# Side-chain requirements of a minibinder against a Pedobacter response regulatory domain

The starting design was an 83-residue minibinder that rested its first and third helices against a response regulatory domain-containing protein from Pedobacter.

Target sequence: MKRVLVVDDDPDILEVFQLALEAENYTVFPLLSPRYIFKTIREFNPDLIILDIMLNGMDGRAVFKQLRSNPETEQIPVIMASARYDENYIISQKYHPDDYLEKPFNMSVMLQKVNRLTEN

Starting design: SRARKNFKSKGRFLDALQVLFELKMEFQRSIVERGLTREERREYARRDQKRLEAAMRELGLTPAETEFFLELGARLNERLINA

Here is the predicted structure of the unmutated complex.
Amino acid sequence: MKRVLVVDDDPDILEVFQLALEAENYTVFPLLSPRYIFKTIREFNPDLIILDIMLNGMDGRAVFKQLRSNPETEQIPVIMASARYDENYIISQKYHPDDYLEKPFNMSVMLQKVNRLTEN
Amino acid sequence: SRARKNFKSKGRFLDALQVLFELKMEFQRSIVERGLTREERREYARRDQKRLEAAMRELGLTPAETEFFLELGARLNERLINA
């Protein structure tokens, strides 16, 4: 059973992700803050991370850079989630995640991306 | 908490979840863009709950399945009203 870590500072968004992913038999860890993300990764051992760009005024792409800079986490696929108006902010960054989700997203599209990135 | 296991159809569960998600994202957007007061948020939430209930009936959810989403919607509304 594939394991998905979802990082978003909005508890309502986390609940929606969790309900949708669990309906497709994923194991989900909802994380409200990136503060303990490395500890959570070590303990949960995710197959995929869904990471929001806007984390209580922080830039989730800085967190993504940290994940790619660490040999223990650099291999974990990452989907970056964002609101549409954040696209200008994304354009200014050098690093590219494995996929993106624009909120609001279609559940089928989100699940398709998760399935593709958790395939062996 | 395990309400998905009590649903007759996974597809219907996900369709209902999609409707709820879109309604709450639009509510959140309206709060930010229009600067809704707490009372305006309460009125918006009441109308959204009627929309949610109607959508659940159109999707063919049972009364128990509908109650799950109405309770979830109400909980999310409380967070948005008080945010």

All structures and changes in binding were computed, not measured.

On binder helix 1, F13, L14, L17, F21 and M25 covered a largely nonpolar target surface that included V16, L19, A20, P104 and M107. Binder Q18 hydrogen-bonded to the target backbone, while K10 and Q28 reached target E24 and D10, respectively. Helix 3 presented L72, R75, L76 and R79 to an acidic patch around target D12 and E15. Each mutant was made from and compared with the baseline, the best design up to that point.

## Helix 3 and the middle of helix 1

Variant R75M behaved in the predictions as a severely compromised binder. The arginine on helix 3 had formed a salt bridge with target E15, whereas methionine made no consistent contact. A long side chain without the charge was apparently insufficient.

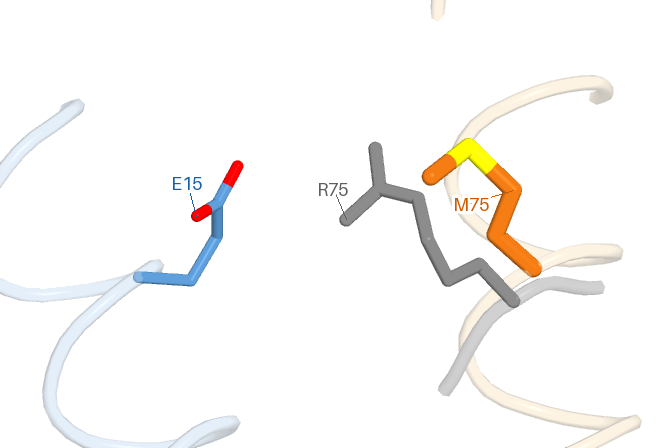
R75M beside target E15, with the old side chain in gray, the new one in orange and the target in blue. These views use one predicted model apiece and draw its polar contacts as dashes; the discussion ignores those that don't recur across predictions.

In silico, the Q18L variant's affinity declined sharply relative to the baseline. Glutamine had hydrogen-bonded from helix 1 to the backbone of target F105 and M107 and lain against N106 and M107. The mutant could not be placed reliably, plausibly because leucine cannot form those bonds.

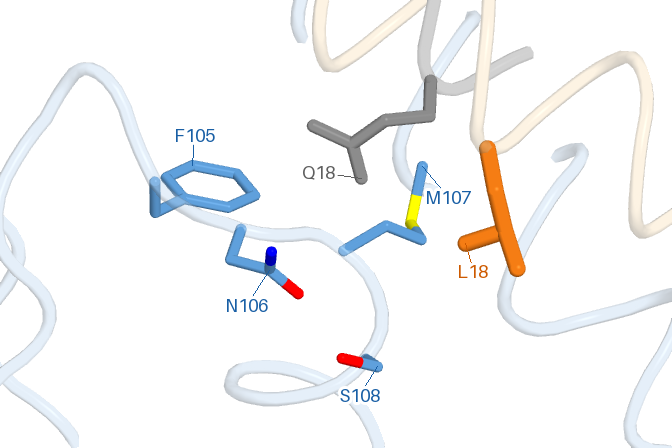
Q18L with target F105, N106, M107 and S108.

With L17I in place, the binder was predicted to underperform the baseline by a wide margin. Both isomers touched target L19, A20 and M107 from helix 1, so the contacts did not explain the loss. Isoleucine branches closer to the backbone, which may have suited the helix or the packing less well.

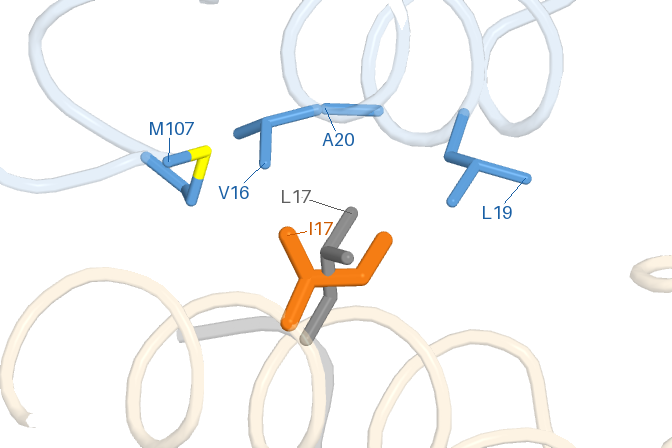
L17I with target V16, L19, A20 and M107.

The predicted effect of L17Y was much weaker binding. Leucine's nonpolar contacts gave way to an uncertain binding mode. Together with the isoleucine result, this suggested a closely fitted site that tolerates neither altered branching nor a bulky ring.

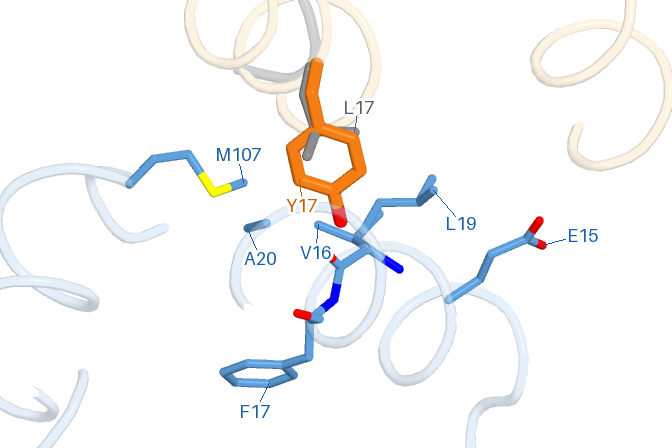
L17Y laid onto the earlier design's pose, with target E15, V16, F17, L19, A20 and M107.

Variant L14Y was modelled as a compromised binder. Leucine on helix 1 had contacted target A20, A23 and L111. Tyrosine kept these, reached target E24 and M107, and hydrogen-bonded to E24 and the A20 backbone. The added contacts did not account for the decline, although burying a larger, more polar group may have cost more than it returned.

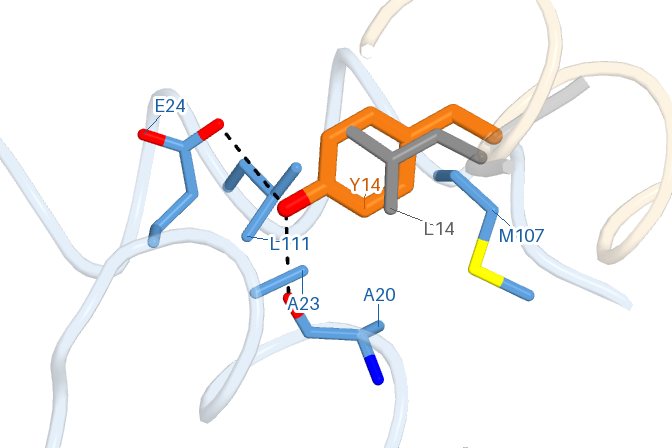
L14Y with target A20, A23, E24, M107 and L111.

The computed affinity of the E22F variant improved over the baseline. Neither side chain at this helix 1 position contacted the target consistently, leaving the gain unexplained. One possibility is that removing a negative charge eased the approach to an acidic target face. E22F was carried forward.

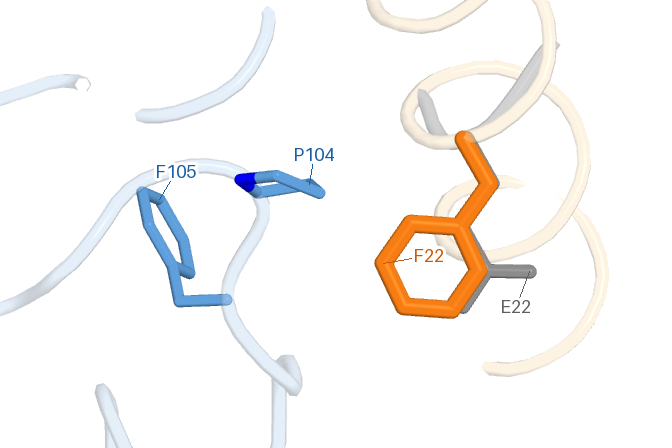
Binder mutation E22F with target P104 and F105.

With F21V in place, the binder was expected to fall far short of the baseline. The ring had extended from helix 1 across target I13, V16, P104, F105 and M107, and the mutant had no well-defined placement. Valine was probably too small to span the target helix and neighbouring loop.

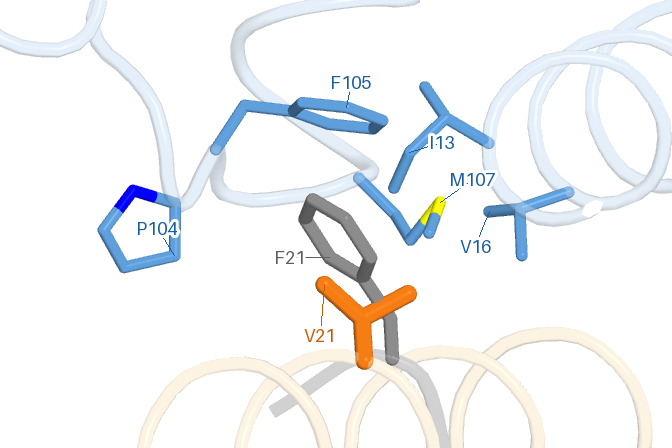
F21V with target I13, V16, P104, F105 and M107.

## Along the target helix from P11 to E24

R79Y was predicted to make binding much weaker. In the baseline, this helix 3 arginine formed salt bridges with target D12 and E15. Tyrosine touched only target P11, and binder L17 also lost its contact with target M107. The acidic patch again appeared to favor a positive charge.

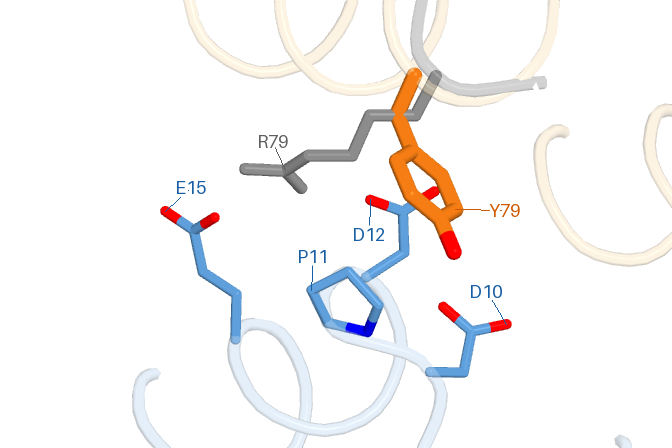
R79Y with target D10, P11, D12 and E15.

Variant R75H behaved computationally as a greatly impaired binder. Arginine had paired with target E15, but with histidine no dependable arrangement emerged. Histidine is shorter and mostly uncharged at neutral pH, so, like methionine, it probably could not replace the salt bridge.

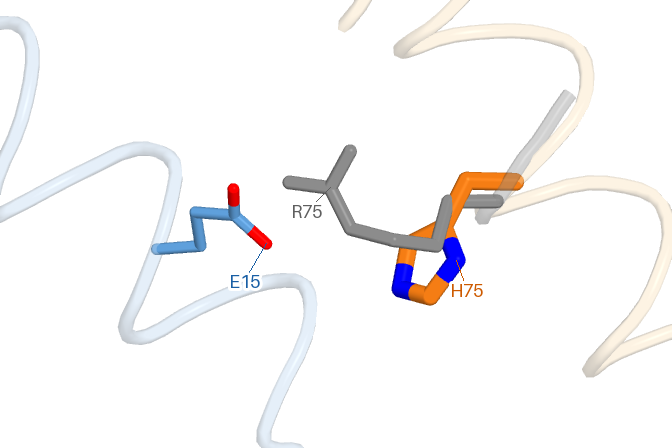
R75H with target E15.

In silico, the F13L variant's affinity fell far below the baseline. Phenylalanine on helix 1 had covered target L19 and A23, whereas leucine only grazed A23, and binder L17 lost contact with target M107. Nonpolar character without the ring's reach seemed inadequate.

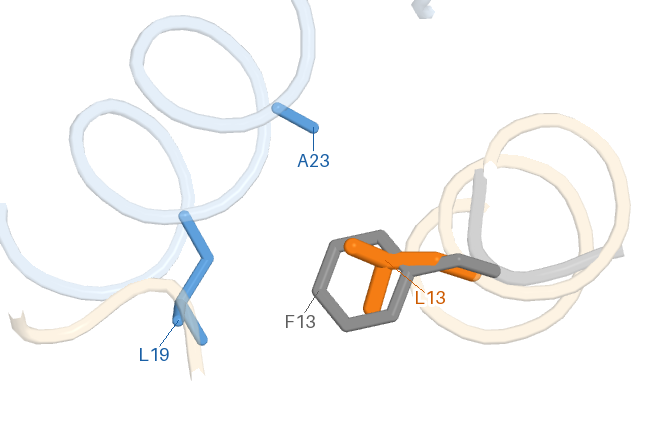
F13L with target L19 and A23.

With L14P in place, the modelled binder greatly underperformed the baseline. Leucine had rested against target A20 and L111, while the mutant's position on the target was uncertain. Proline lacks a backbone amide hydrogen and probably distorted helix 1 as well as removing a well-fitted side chain.

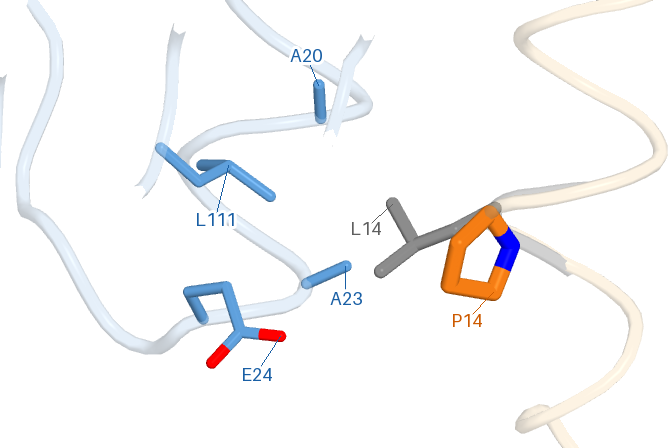
L14P laid onto the earlier design's pose, with target A20, A23, E24 and L111.

The expected effect of K10Y was a large loss of binding. Lysine on helix 1 had lain against target E24 and formed a salt bridge with it, and the mutant could not be positioned with confidence. A rigid, neutral ring was presumably a poor substitute for a flexible cation.

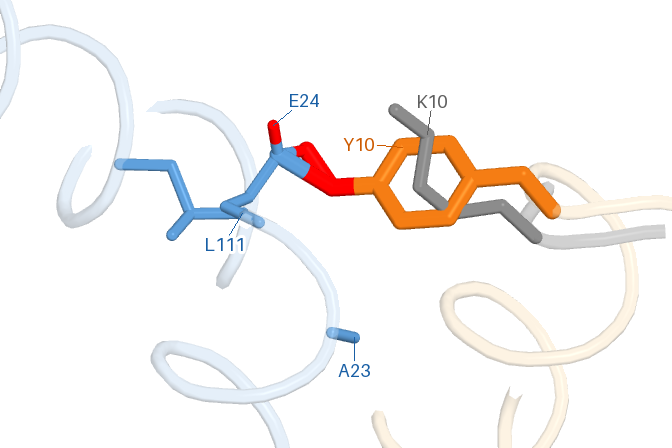
K10Y with target A23, E24 and L111.

## The N-terminal loop and the contact helices

Variant R2N behaved in the predictions as an improved binder. Arginine in the N-terminal loop had made no lasting contact, whereas asparagine lay against target E22 and hydrogen-bonded to its backbone. The short amide may have tethered the loop at the edge of the site. R2N joined E22F in the baseline.

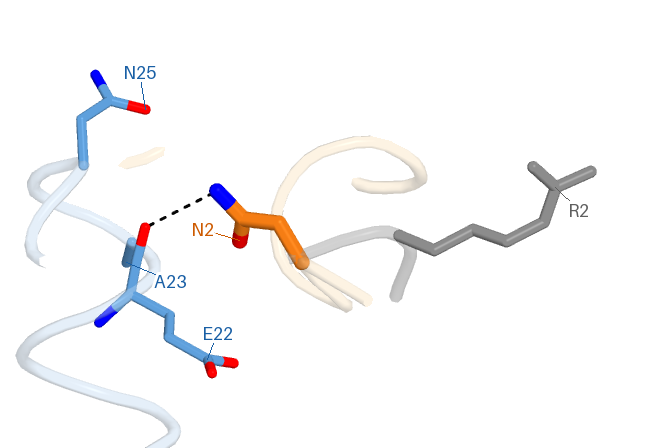
R2N with target E22, A23 and N25.

The computed affinity of the L72V variant was on par with the baseline. This helix 3 residue exchanged contact with target E15 for L19. Binder N2 gained a hydrogen bond to target N25 and binder R79 reached target P11, but binder K24 lost a salt bridge with target D12. These changes may have cancelled out, and leucine was retained.

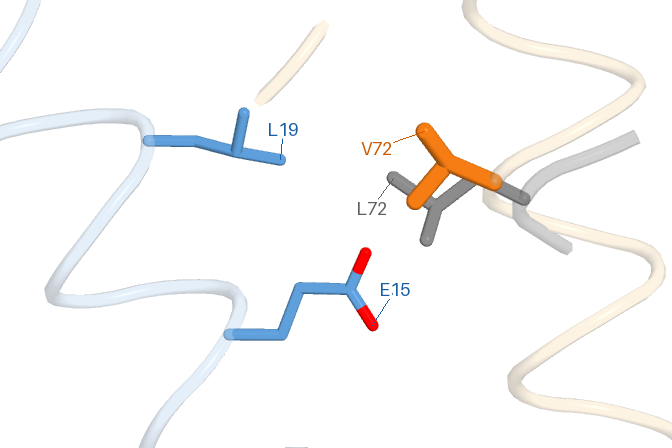
L72V with target E15 and L19.

With Q18V in place, the binder was predicted to perform far below the baseline. As with leucine here, no reliable binding geometry was found. Neither replacement can reproduce glutamine's hydrogen bonds to the backbone of target F105 and M107, which pointed to the amide as the important feature.

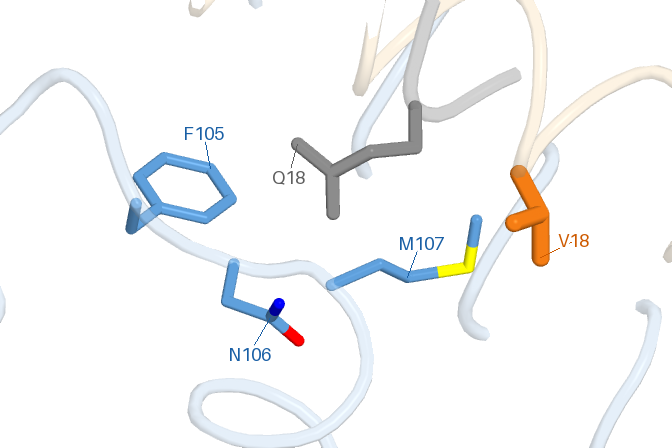
Q18V with target F105, N106 and M107.

The predicted effect of L76F was stronger binding. Leucine on helix 3 had touched only target D12, while phenylalanine also reached V16. Binder F68 and R79 gained contacts with target L19 and P11, respectively. The broader packing apparently outweighed losing the hydrogen bond from binder Q28 to target D10 and the salt bridge from binder R79 to target E15. L76F was carried forward.

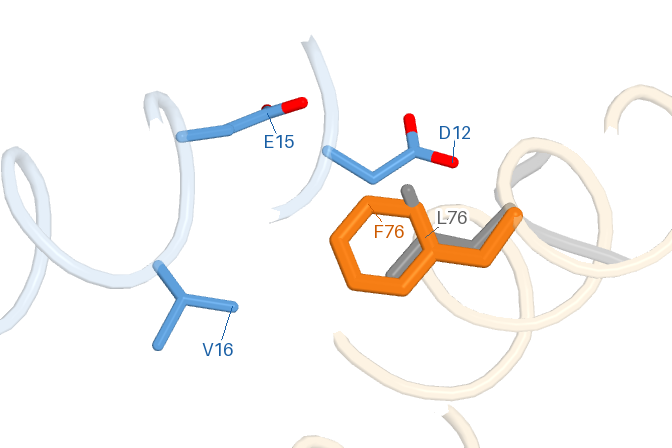
L76F with target D12, E15 and V16.

Variant A3I was modelled as a binder equivalent to the baseline. Alanine in the N-terminal loop had only brushed target L19, and isoleucine made fuller contact. Extra packing from a potentially flexible loop seemed to add little, and the mutation was not kept.

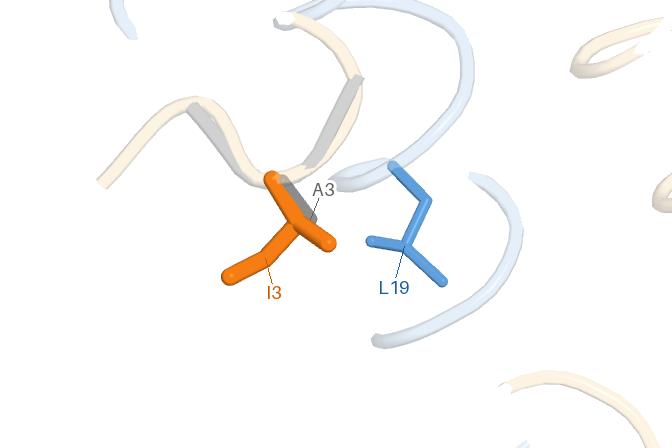
A3I with target L19.

In silico, the S1P variant's affinity stayed about level with the baseline. Serine and proline both made only marginal contact with target E22, consistent with a chain terminus that contributes little. Serine was retained.

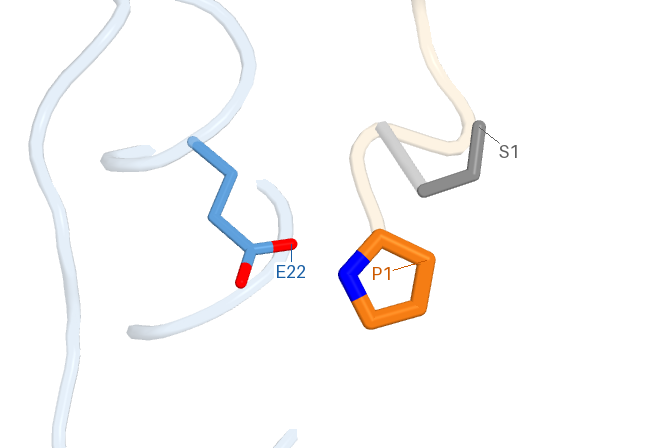
S1P with target E22.

With L72R in place, the binder was expected to match the baseline. Arginine preserved leucine's contact with target E15 and added a salt bridge to it, perhaps of little value because binder R75 already paired with that glutamate. As with valine, the position appeared tolerant, and leucine stayed.

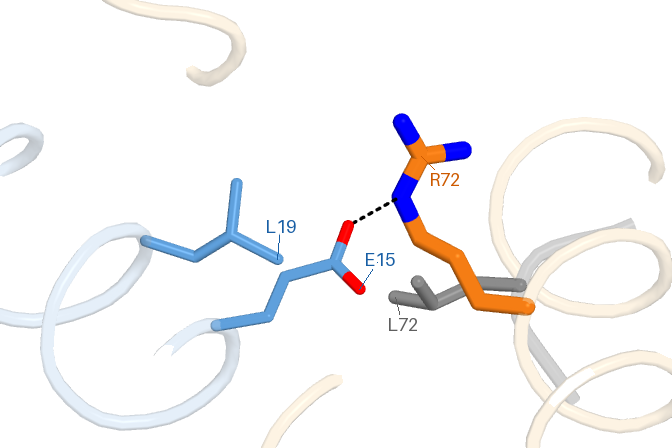
L72R with target E15 and L19.

## The assembled interface

The best design overall combined R2N, E22F and L76F.

Final design: SNARKNFKSKGRFLDALQVLFFLKMEFQRSIVERGLTREERREYARRDQKRLEAAMRELGLTPAETEFFLELGARFNERLINA

It was predicted to bind far better than the starting design, and its interface was modelled with confidence. In this complex, binder F22 lay against target P104 and F105. That packing offered another possible reason for the benefit of E22F, although it had not been consistently present when the mutation was introduced.

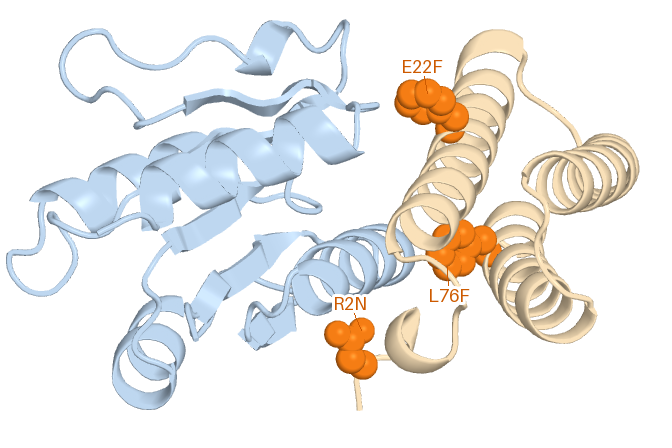
The final complex, with the target in pale blue, the binder in pale orange and side chains that differ from the start as orange spheres.

The predictions favored a binder with a closely fitted nonpolar face on helix 1: phenylalanine at 13 and 21 and leucine at 14 and 17. Beside it, they favored glutamine at 18 for the backbone of the target loop, and long positive side chains at 10, 75 and 79 opposite target E24, E15 and D12. Asparagine at binder position 2 and phenylalanine at 22 and 76 added to predicted binding, while positions 1, 3 and 72 tolerated the substitutions tried. The changes to avoid, on this evidence, were neutralizing those positive residues, replacing the Q18 amide with a nonpolar group, shrinking the rings at 13 and 21, and reshaping the leucines at 14 and 17 with extra bulk, different branching or proline.